Shaping a minibinder against a DUF493 domain-containing protein

The target, a DUF493 domain-containing protein from the FCB group: MQLDPNSTKDFFMIEGPSEIEYPCLWNFKIIGREEEHMRRAIAKIVGNSDYTLTFSNQSRHGKYRSLNLDMVVLDESHRLNIYEALRHHRSIQIVL

The starting binder, 85 residues long: SELRRAGRRYYETGDPRANRAFRRALRRFMREALRRALRKARRLGMSREDFAALTPGAAERFLRQLASHEKNPYLREAARALLRE

Here is the predicted structure of the unmutated complex.
Amino acid sequence: MQLDPNSTKDFFMIEGPSEIEYPCLWNFKIIGREEEHMRRAIAKIVGNSDYTLTFSNQSRHGKYRSLNLDMVVLDESHRLNIYEALRHHRSIQIVL
Amino acid sequence: SELRRAGRRYYETGDPRANRAFRRALRRFMREALRRALRKARRLGMSREDFAALTPGAAERFLRQLASHEKNPYLREAARALLRE
């Protein structure tokens, strides 16, 4: 699968034969401007699933920060649905 | 795909050149993925320096996820090899 150069949907999607063993612990790197808003958005999106959310880093001028979301994903649909919900949320600018 | 074919050749022949080709293909894939993410960051007004600061070890983290959870033995081995580099 080739990523569209203008698409931001699947930055780390491996082309071809990748097959992840589910369930598994998965890491999302999440970038946005307001940590408290990001944490609330993530809590809503993840729902009742167990997760950990840790601060990663901040941009040099403090405008952006990144968080690590570690959660158990149950299957590919679940992982992709979480990814899509994160990347479309107004408090979240980039998801890796 | 290119990654699958290179991995299969290595498995079938044991040829170190096929293994090196597969690792290079995975490295290229990761670089391209990060370049696309940087392009989005730039459209949002982030500098390259800001993006780098926000994503320390992104490639390494992705490789660890492959090494831990990928069923494809060729991809797991390539991920482990790149982590050792």

The site spans a target strand surface that includes N27, I31, I94 and L96, the stretch from F11 to E21, and the loop around R60. Every swap is in the binder. All structures and outcomes are computed, and none has been confirmed by experiment.

Trial 1. What do A37F, T55P and N72Y together do to predicted binding?

Result: They impair it greatly. Binder A37 in helix 2 lay against target F11, loop residue T55 against target L96, and loop residue N72 grazed target P17 and E19. Afterwards the model cannot place the binder reliably. Added bulk or a rigid proline could be responsible, but the swaps cannot be judged separately.

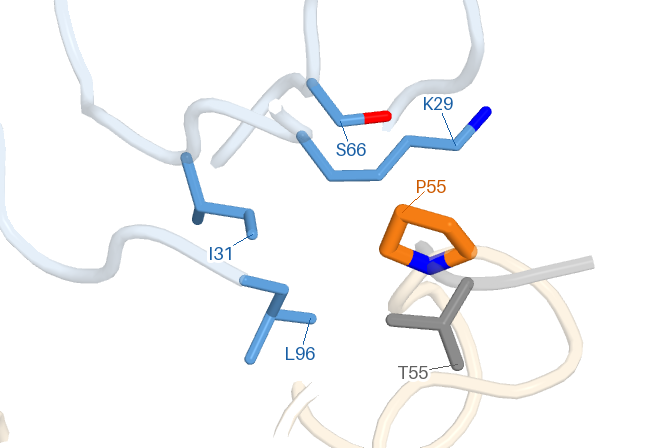
T55P near target K29, I31, S66 and L96, with the old side chain gray, the new one orange and target residues blue. Throughout, dashed lines are the polar contacts of just the one model drawn; the text counts only contacts that most of the models share.

Trial 2. Would dropping R4I, L26K and A58F mean missing a better binder?

Result: No, predicted binding declines. In helix 1, position 4 loses its contact with target P17. In helix 2, position 26 trades a faint touch on target I14 for one on E15, while F58 in helix 4 settles against target L96. The pose shifts, bringing binder R36 close to target R87, where like charges may repel.

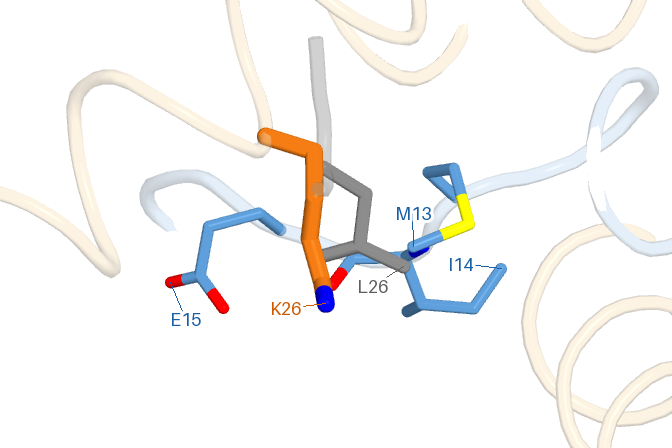
L26K near target M13, I14 and E15, with the old binder laid onto the new pose.

Trial 3. Do F22Y and L34M damage predicted binding?

Result: They don't; it improves, and this becomes the best design so far. Both sit in helix 2. Y22 brushes target P17, where phenylalanine had no steady partner, and position 34 moves from target F12 to L96. Methionine's flexible, nonpolar chain may reach that leucine more easily, though either swap could supply the gain.

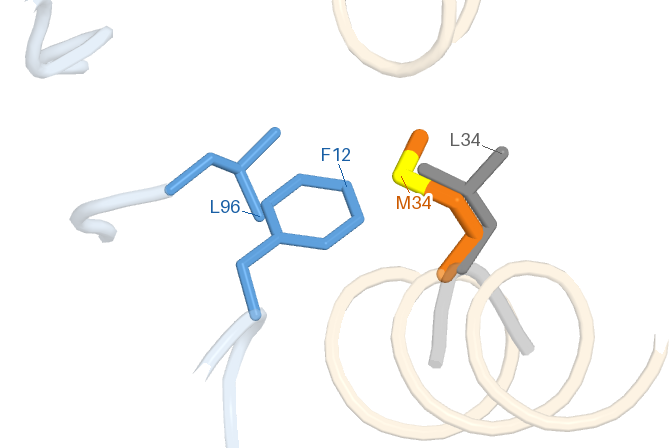
L34M with target F12 and L96.

Trial 4. Briefly, how does L44F affect predicted binding?

Result: It has little effect, so L44 stays. This helix 2 position keeps its backbone hydrogen bond to target Y64, while its packing moves from target I94 to Q93. Binder M46 also gains contact with target I31. The ring seems to exchange one adequate fit for another.

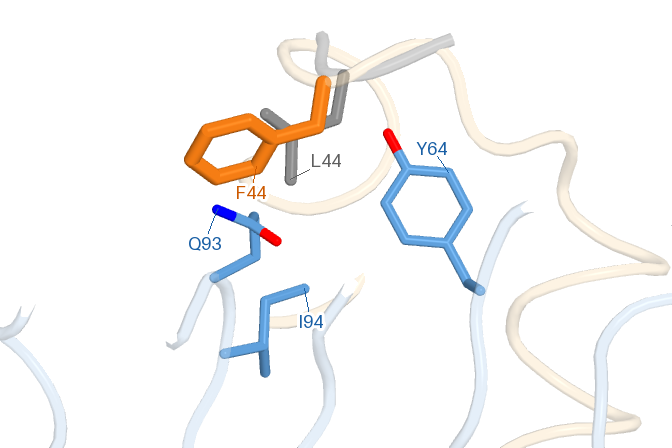
L44F with target Y64, Q93 and I94.

Trial 5. If Y22F and M34F were set aside, would a better binder be lost?

Result: No, the pair is predicted to bind worse. In helix 2, binder position 22 gives up its light touch on target P17 and position 34 loses target L96, and neither finds a steady replacement. A rigid ring may be unable to follow methionine's path, so being hydrophobic may not be enough.

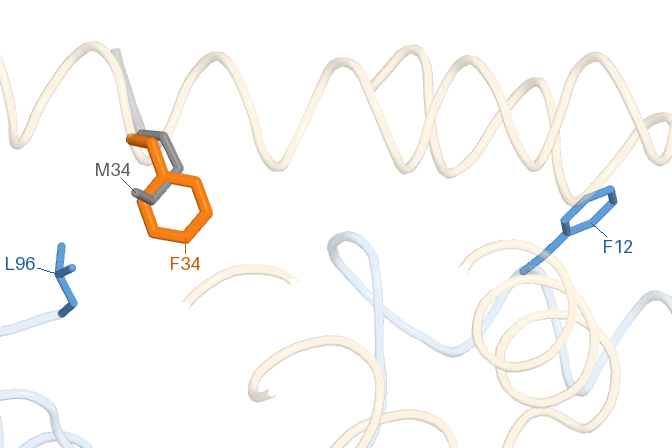
M34F with target F12 and L96.

Trial 6. Does the combination M34I, R61H and Q65R harm predicted binding?

Result: It does; binding suffers. Binder I34 rests on target F12, as the original leucine did, and leaves L96. In helix 4, H61 stays against target N27 and removes a positive charge near target K29, while R65 keeps target W26 and hydrogen bonds to the N27 backbone. Those helix 4 changes look harmless, so the lost L96 contact is a plausible but unproven cause.

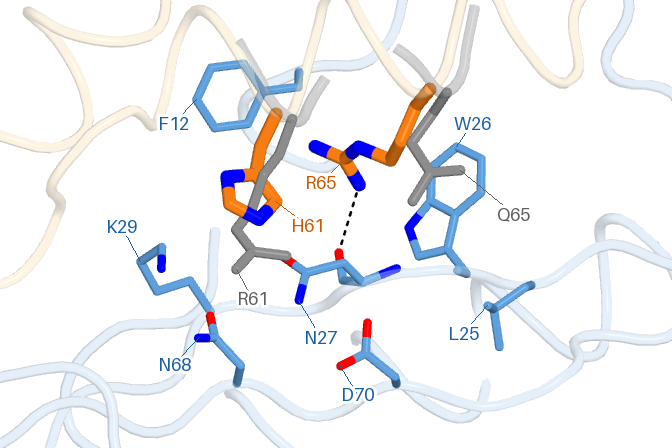
R61H and Q65R near target L25, W26, N27 and K29.

Trial 7. What is the predicted effect of A53R on binding?

Result: It improves binding, giving a new best design so far. Alanine in helix 3 offered only a backbone hydrogen bond to target N57. Arginine keeps it, bonds to the target Q58 backbone and lies against target R60, which also gains contacts with binder S47 and D50. The long side chain probably helps organize this loop, with nearby binder acids offsetting the like charges.

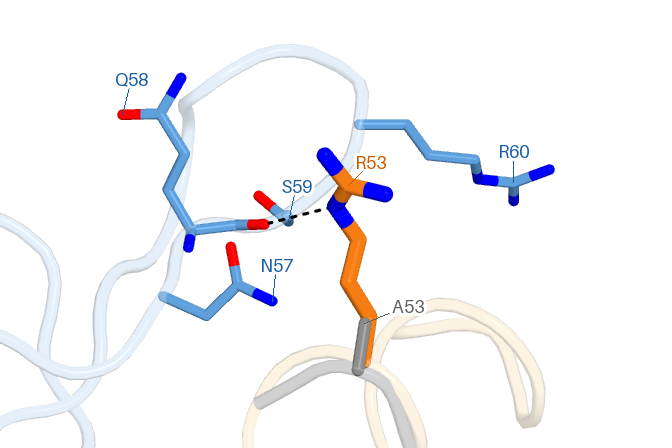
A53R with target N57, Q58, S59 and R60.

Trial 8. Would leaving out L26I cost us a better binder?

Result: No, predicted binding falls. In the best design so far, L26 in helix 2 rests on target F11, but isoleucine finds no steady partner. Binder A33 also loses target M1, and binder L75 loses target F12. Branching next to the backbone probably gives the wrong shape, even at the same size.

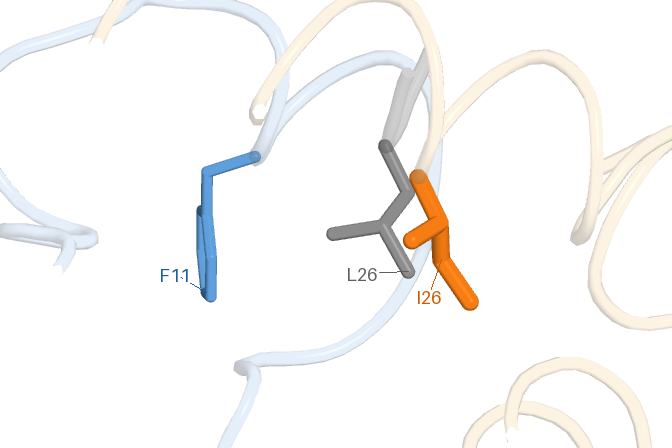
L26I with target F11.

Trial 9. Is the pair M30L and T55F expected to damage binding?

Result: Yes, severely. Position 30 in helix 2 moves from target M1 to F12. In the loop, F55 spreads over target K29, I31, I94 and L96, where threonine met only L96. Yet the pose shifts, and binder F29, A33 and M34 lose contacts with target M1 or L3. The ring may wedge the binder out of place, although M30L could also be responsible.

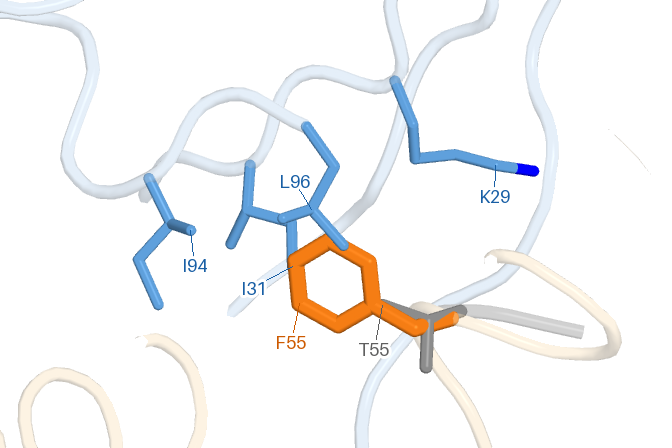
T55F with target K29, I31, I94 and L96.

Trial 10. How does predicted binding respond to F29L, R53D and F62L?

Result: It drops sharply. Binder D53 forms a salt bridge with target R60, though the bond to the Q58 backbone goes. Shrinking the rings at 29 in helix 2 and 62 in helix 4 costs both their contact with target L3, and binder K40 lets go of target Q93 and I94. The lost packing may outweigh an attractive charge pair.

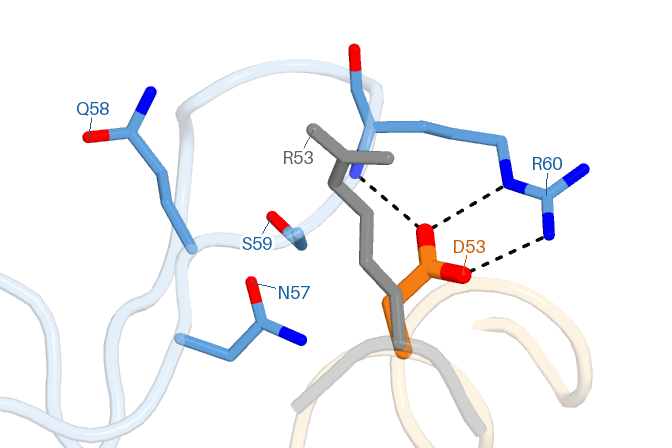
R53D with target N57, Q58, S59 and R60.

Trial 11. Would skipping R8K, L44I and D50G mean overlooking a better binder?

Result: No, predicted binding is far worse. In helix 1, K8 fails to keep arginine's salt bridge with target E15. Binder I44 retains its backbone bond to target Y64 but leaves I94 for Y64 and Q93. G50 loses all of aspartate's hold on target S59 and R60, and the pose shifts. The missing salt bridges are likely contributors, and glycine may also loosen helix 3.

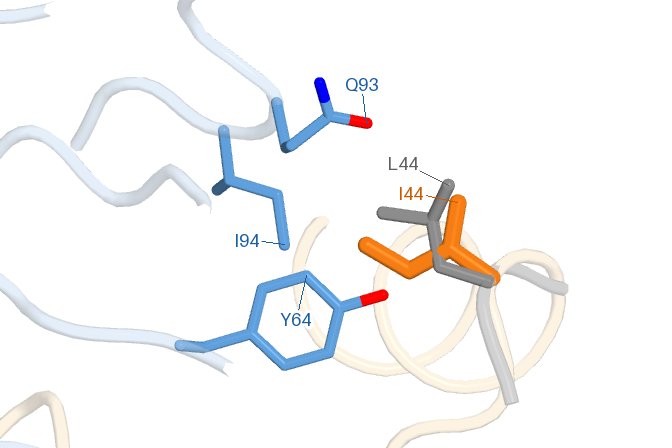
L44I with target Y64, Q93 and I94.

Trial 12. Do P56R and E70D weaken predicted binding?

Result: They don't; it holds about steady, and neither is carried forward. Both lie in binder loops. R56 makes a backbone hydrogen bond to target K29, which proline only grazed. D70 preserves glutamate's hydrogen bonds and packing along target S18 to I20, suggesting that the shorter acid suffices.

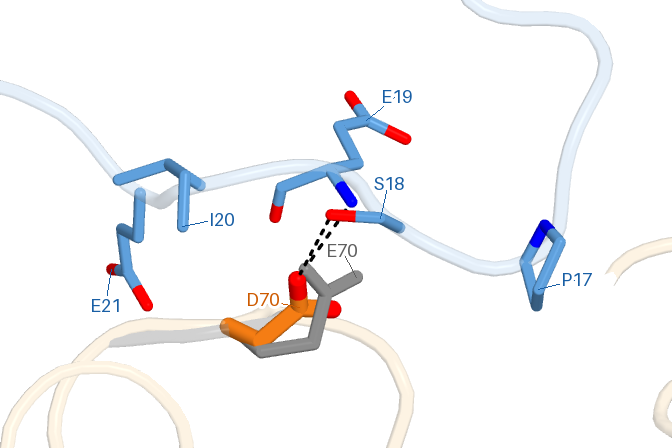
E70D beside target P17 through E21.

Trial 13. In short, what does E49D do to predicted binding?

Result: It impairs it. Glutamate in helix 3 lay against target R60, whereas aspartate hardly reaches it. The charge is unchanged, so length probably matters here. Binder helix 2 also loses contacts with target M1 and L3, a distant effect that the local change does not explain.

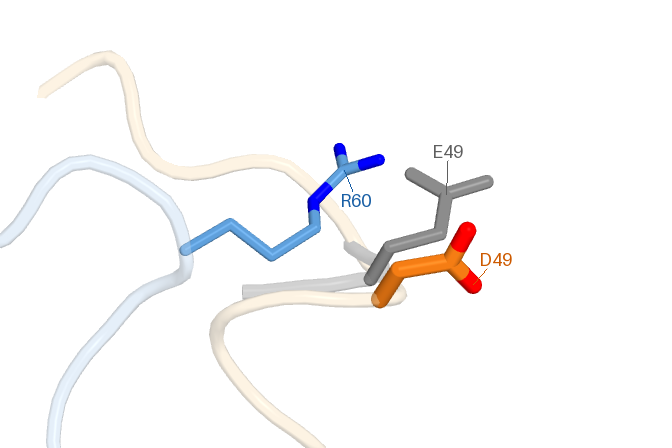
E49D with target R60.

Trial 14. Would discarding K71E mean passing over a better binder?

Result: No, predicted binding declines steeply. In its loop, binder K71 formed a salt bridge and a backbone hydrogen bond with target E19 and lay against E21. Glutamate keeps only a faint touch on E21, and the pose shifts. Repulsion from these acidic target residues is the likely reason.

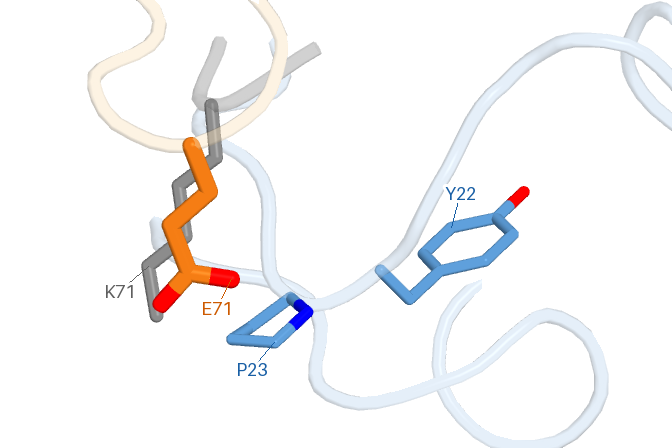
K71E near target Y22 and P23, with the old binder laid onto the new pose.

Trial 15. Do R4D, F51Y and R53Q hurt predicted binding?

Result: They do, greatly. In helix 1, position 4 loses target I14, and its new negative charge may suit nearby target E15 poorly. In helix 3, position 51 exchanges faint contacts with target I31 and I94 for one with L96. Binder Q53 keeps the backbone bond to target N57 but loses Q58 and R60, apparently giving up what arginine added.

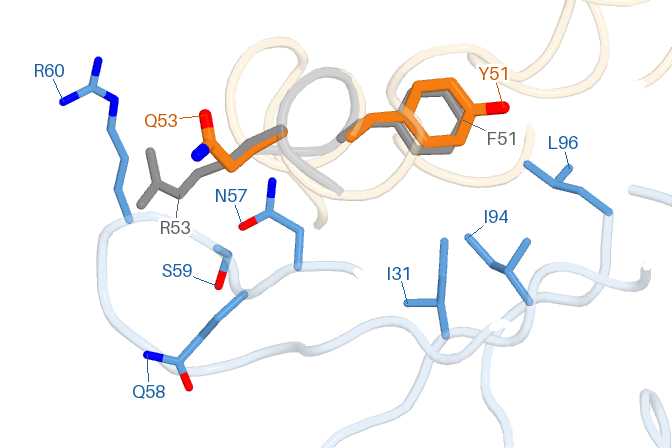
R53Q and F51Y near target I31, N57 through R60, I94 and L96.

Trial 16. What happens to predicted binding with Y11I, A59M and R61T?

Result: It improves, making this the best design so far. Position 11 in helix 1 has no steady target contact before or after. In helix 4, M59 packs against target M1, which alanine only skimmed. T61 gives up a hydrogen bond to target N27 but stays against it and removes the positive charge near target K29. Binder R36 also gains a hydrogen bond to target S7. Better packing and less repulsion may both help, though H61 removed that charge in a design that fared worse.

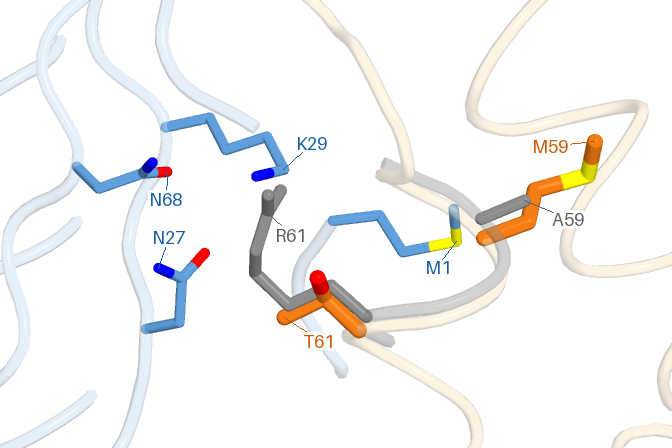
R61T and A59M with target M1, N27, K29 and N68.

Trial 17. Would dropping R36P and R53A mean missing a better binder?

Result: No, predicted binding weakens. Binder P36 loses the hydrogen bond to target S7 and probably distorts helix 2, whose F29 and M34 lose contacts too. Binder A53 keeps the backbone bond to target N57 but no longer meets R60, reversing a swap that helped on its own.

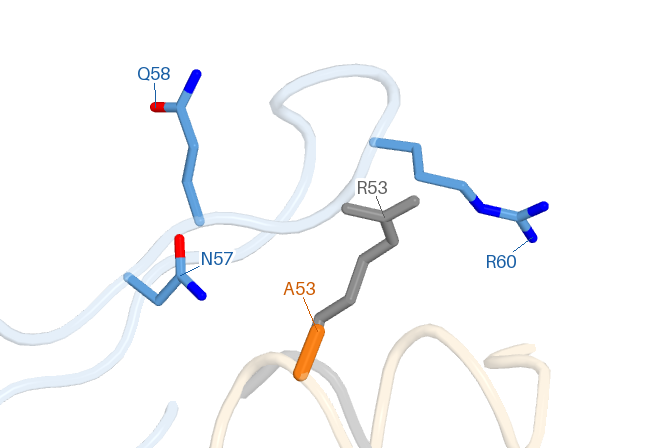
R53A with target N57, Q58 and R60.

The best design overall comes from trial 16. It carries Y11I, F22Y, L34M, A53R, A59M and R61T, and is predicted to bind far better than the start, with a confidently modelled interface.

Its sequence: SELRRAGRRYIETGDPRANRAYRRALRRFMREAMRRALRKARRLGMSREDFARLTPGAMETFLRQLASHEKNPYLREAARALLRE

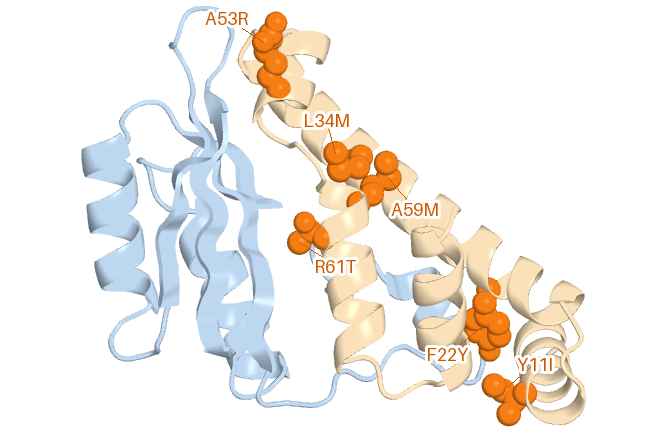
The final complex, with the target pale blue, the binder pale orange and side chains that differ from the start as orange spheres.

The predictions favor a nonpolar cradle for target M1, L3 and F11, built from binder L26, F29, M30, M34, M59 and F62. Binder M34 also reaches target L96, and L54 sits among target I31, Y64 and S66. Around target R60 they favor a long acid at binder 49, aspartate at 50 and arginine at 53. Target E19 and E21 suit lysine at binder 71, while either acid appears to serve at 70. Binder Q65 and H69 hold the target strand from C24 to N27, with a small neutral residue at 61 beside them.

The single swaps argue against an acid at binder 71, a shorter acid at 49 and isoleucine at 26. With less certainty, since they came in combinations, the predictions also disfavor proline at 36 or 55, a ring at 34 or 55, glycine at 50 and smaller side chains at 29 and 62.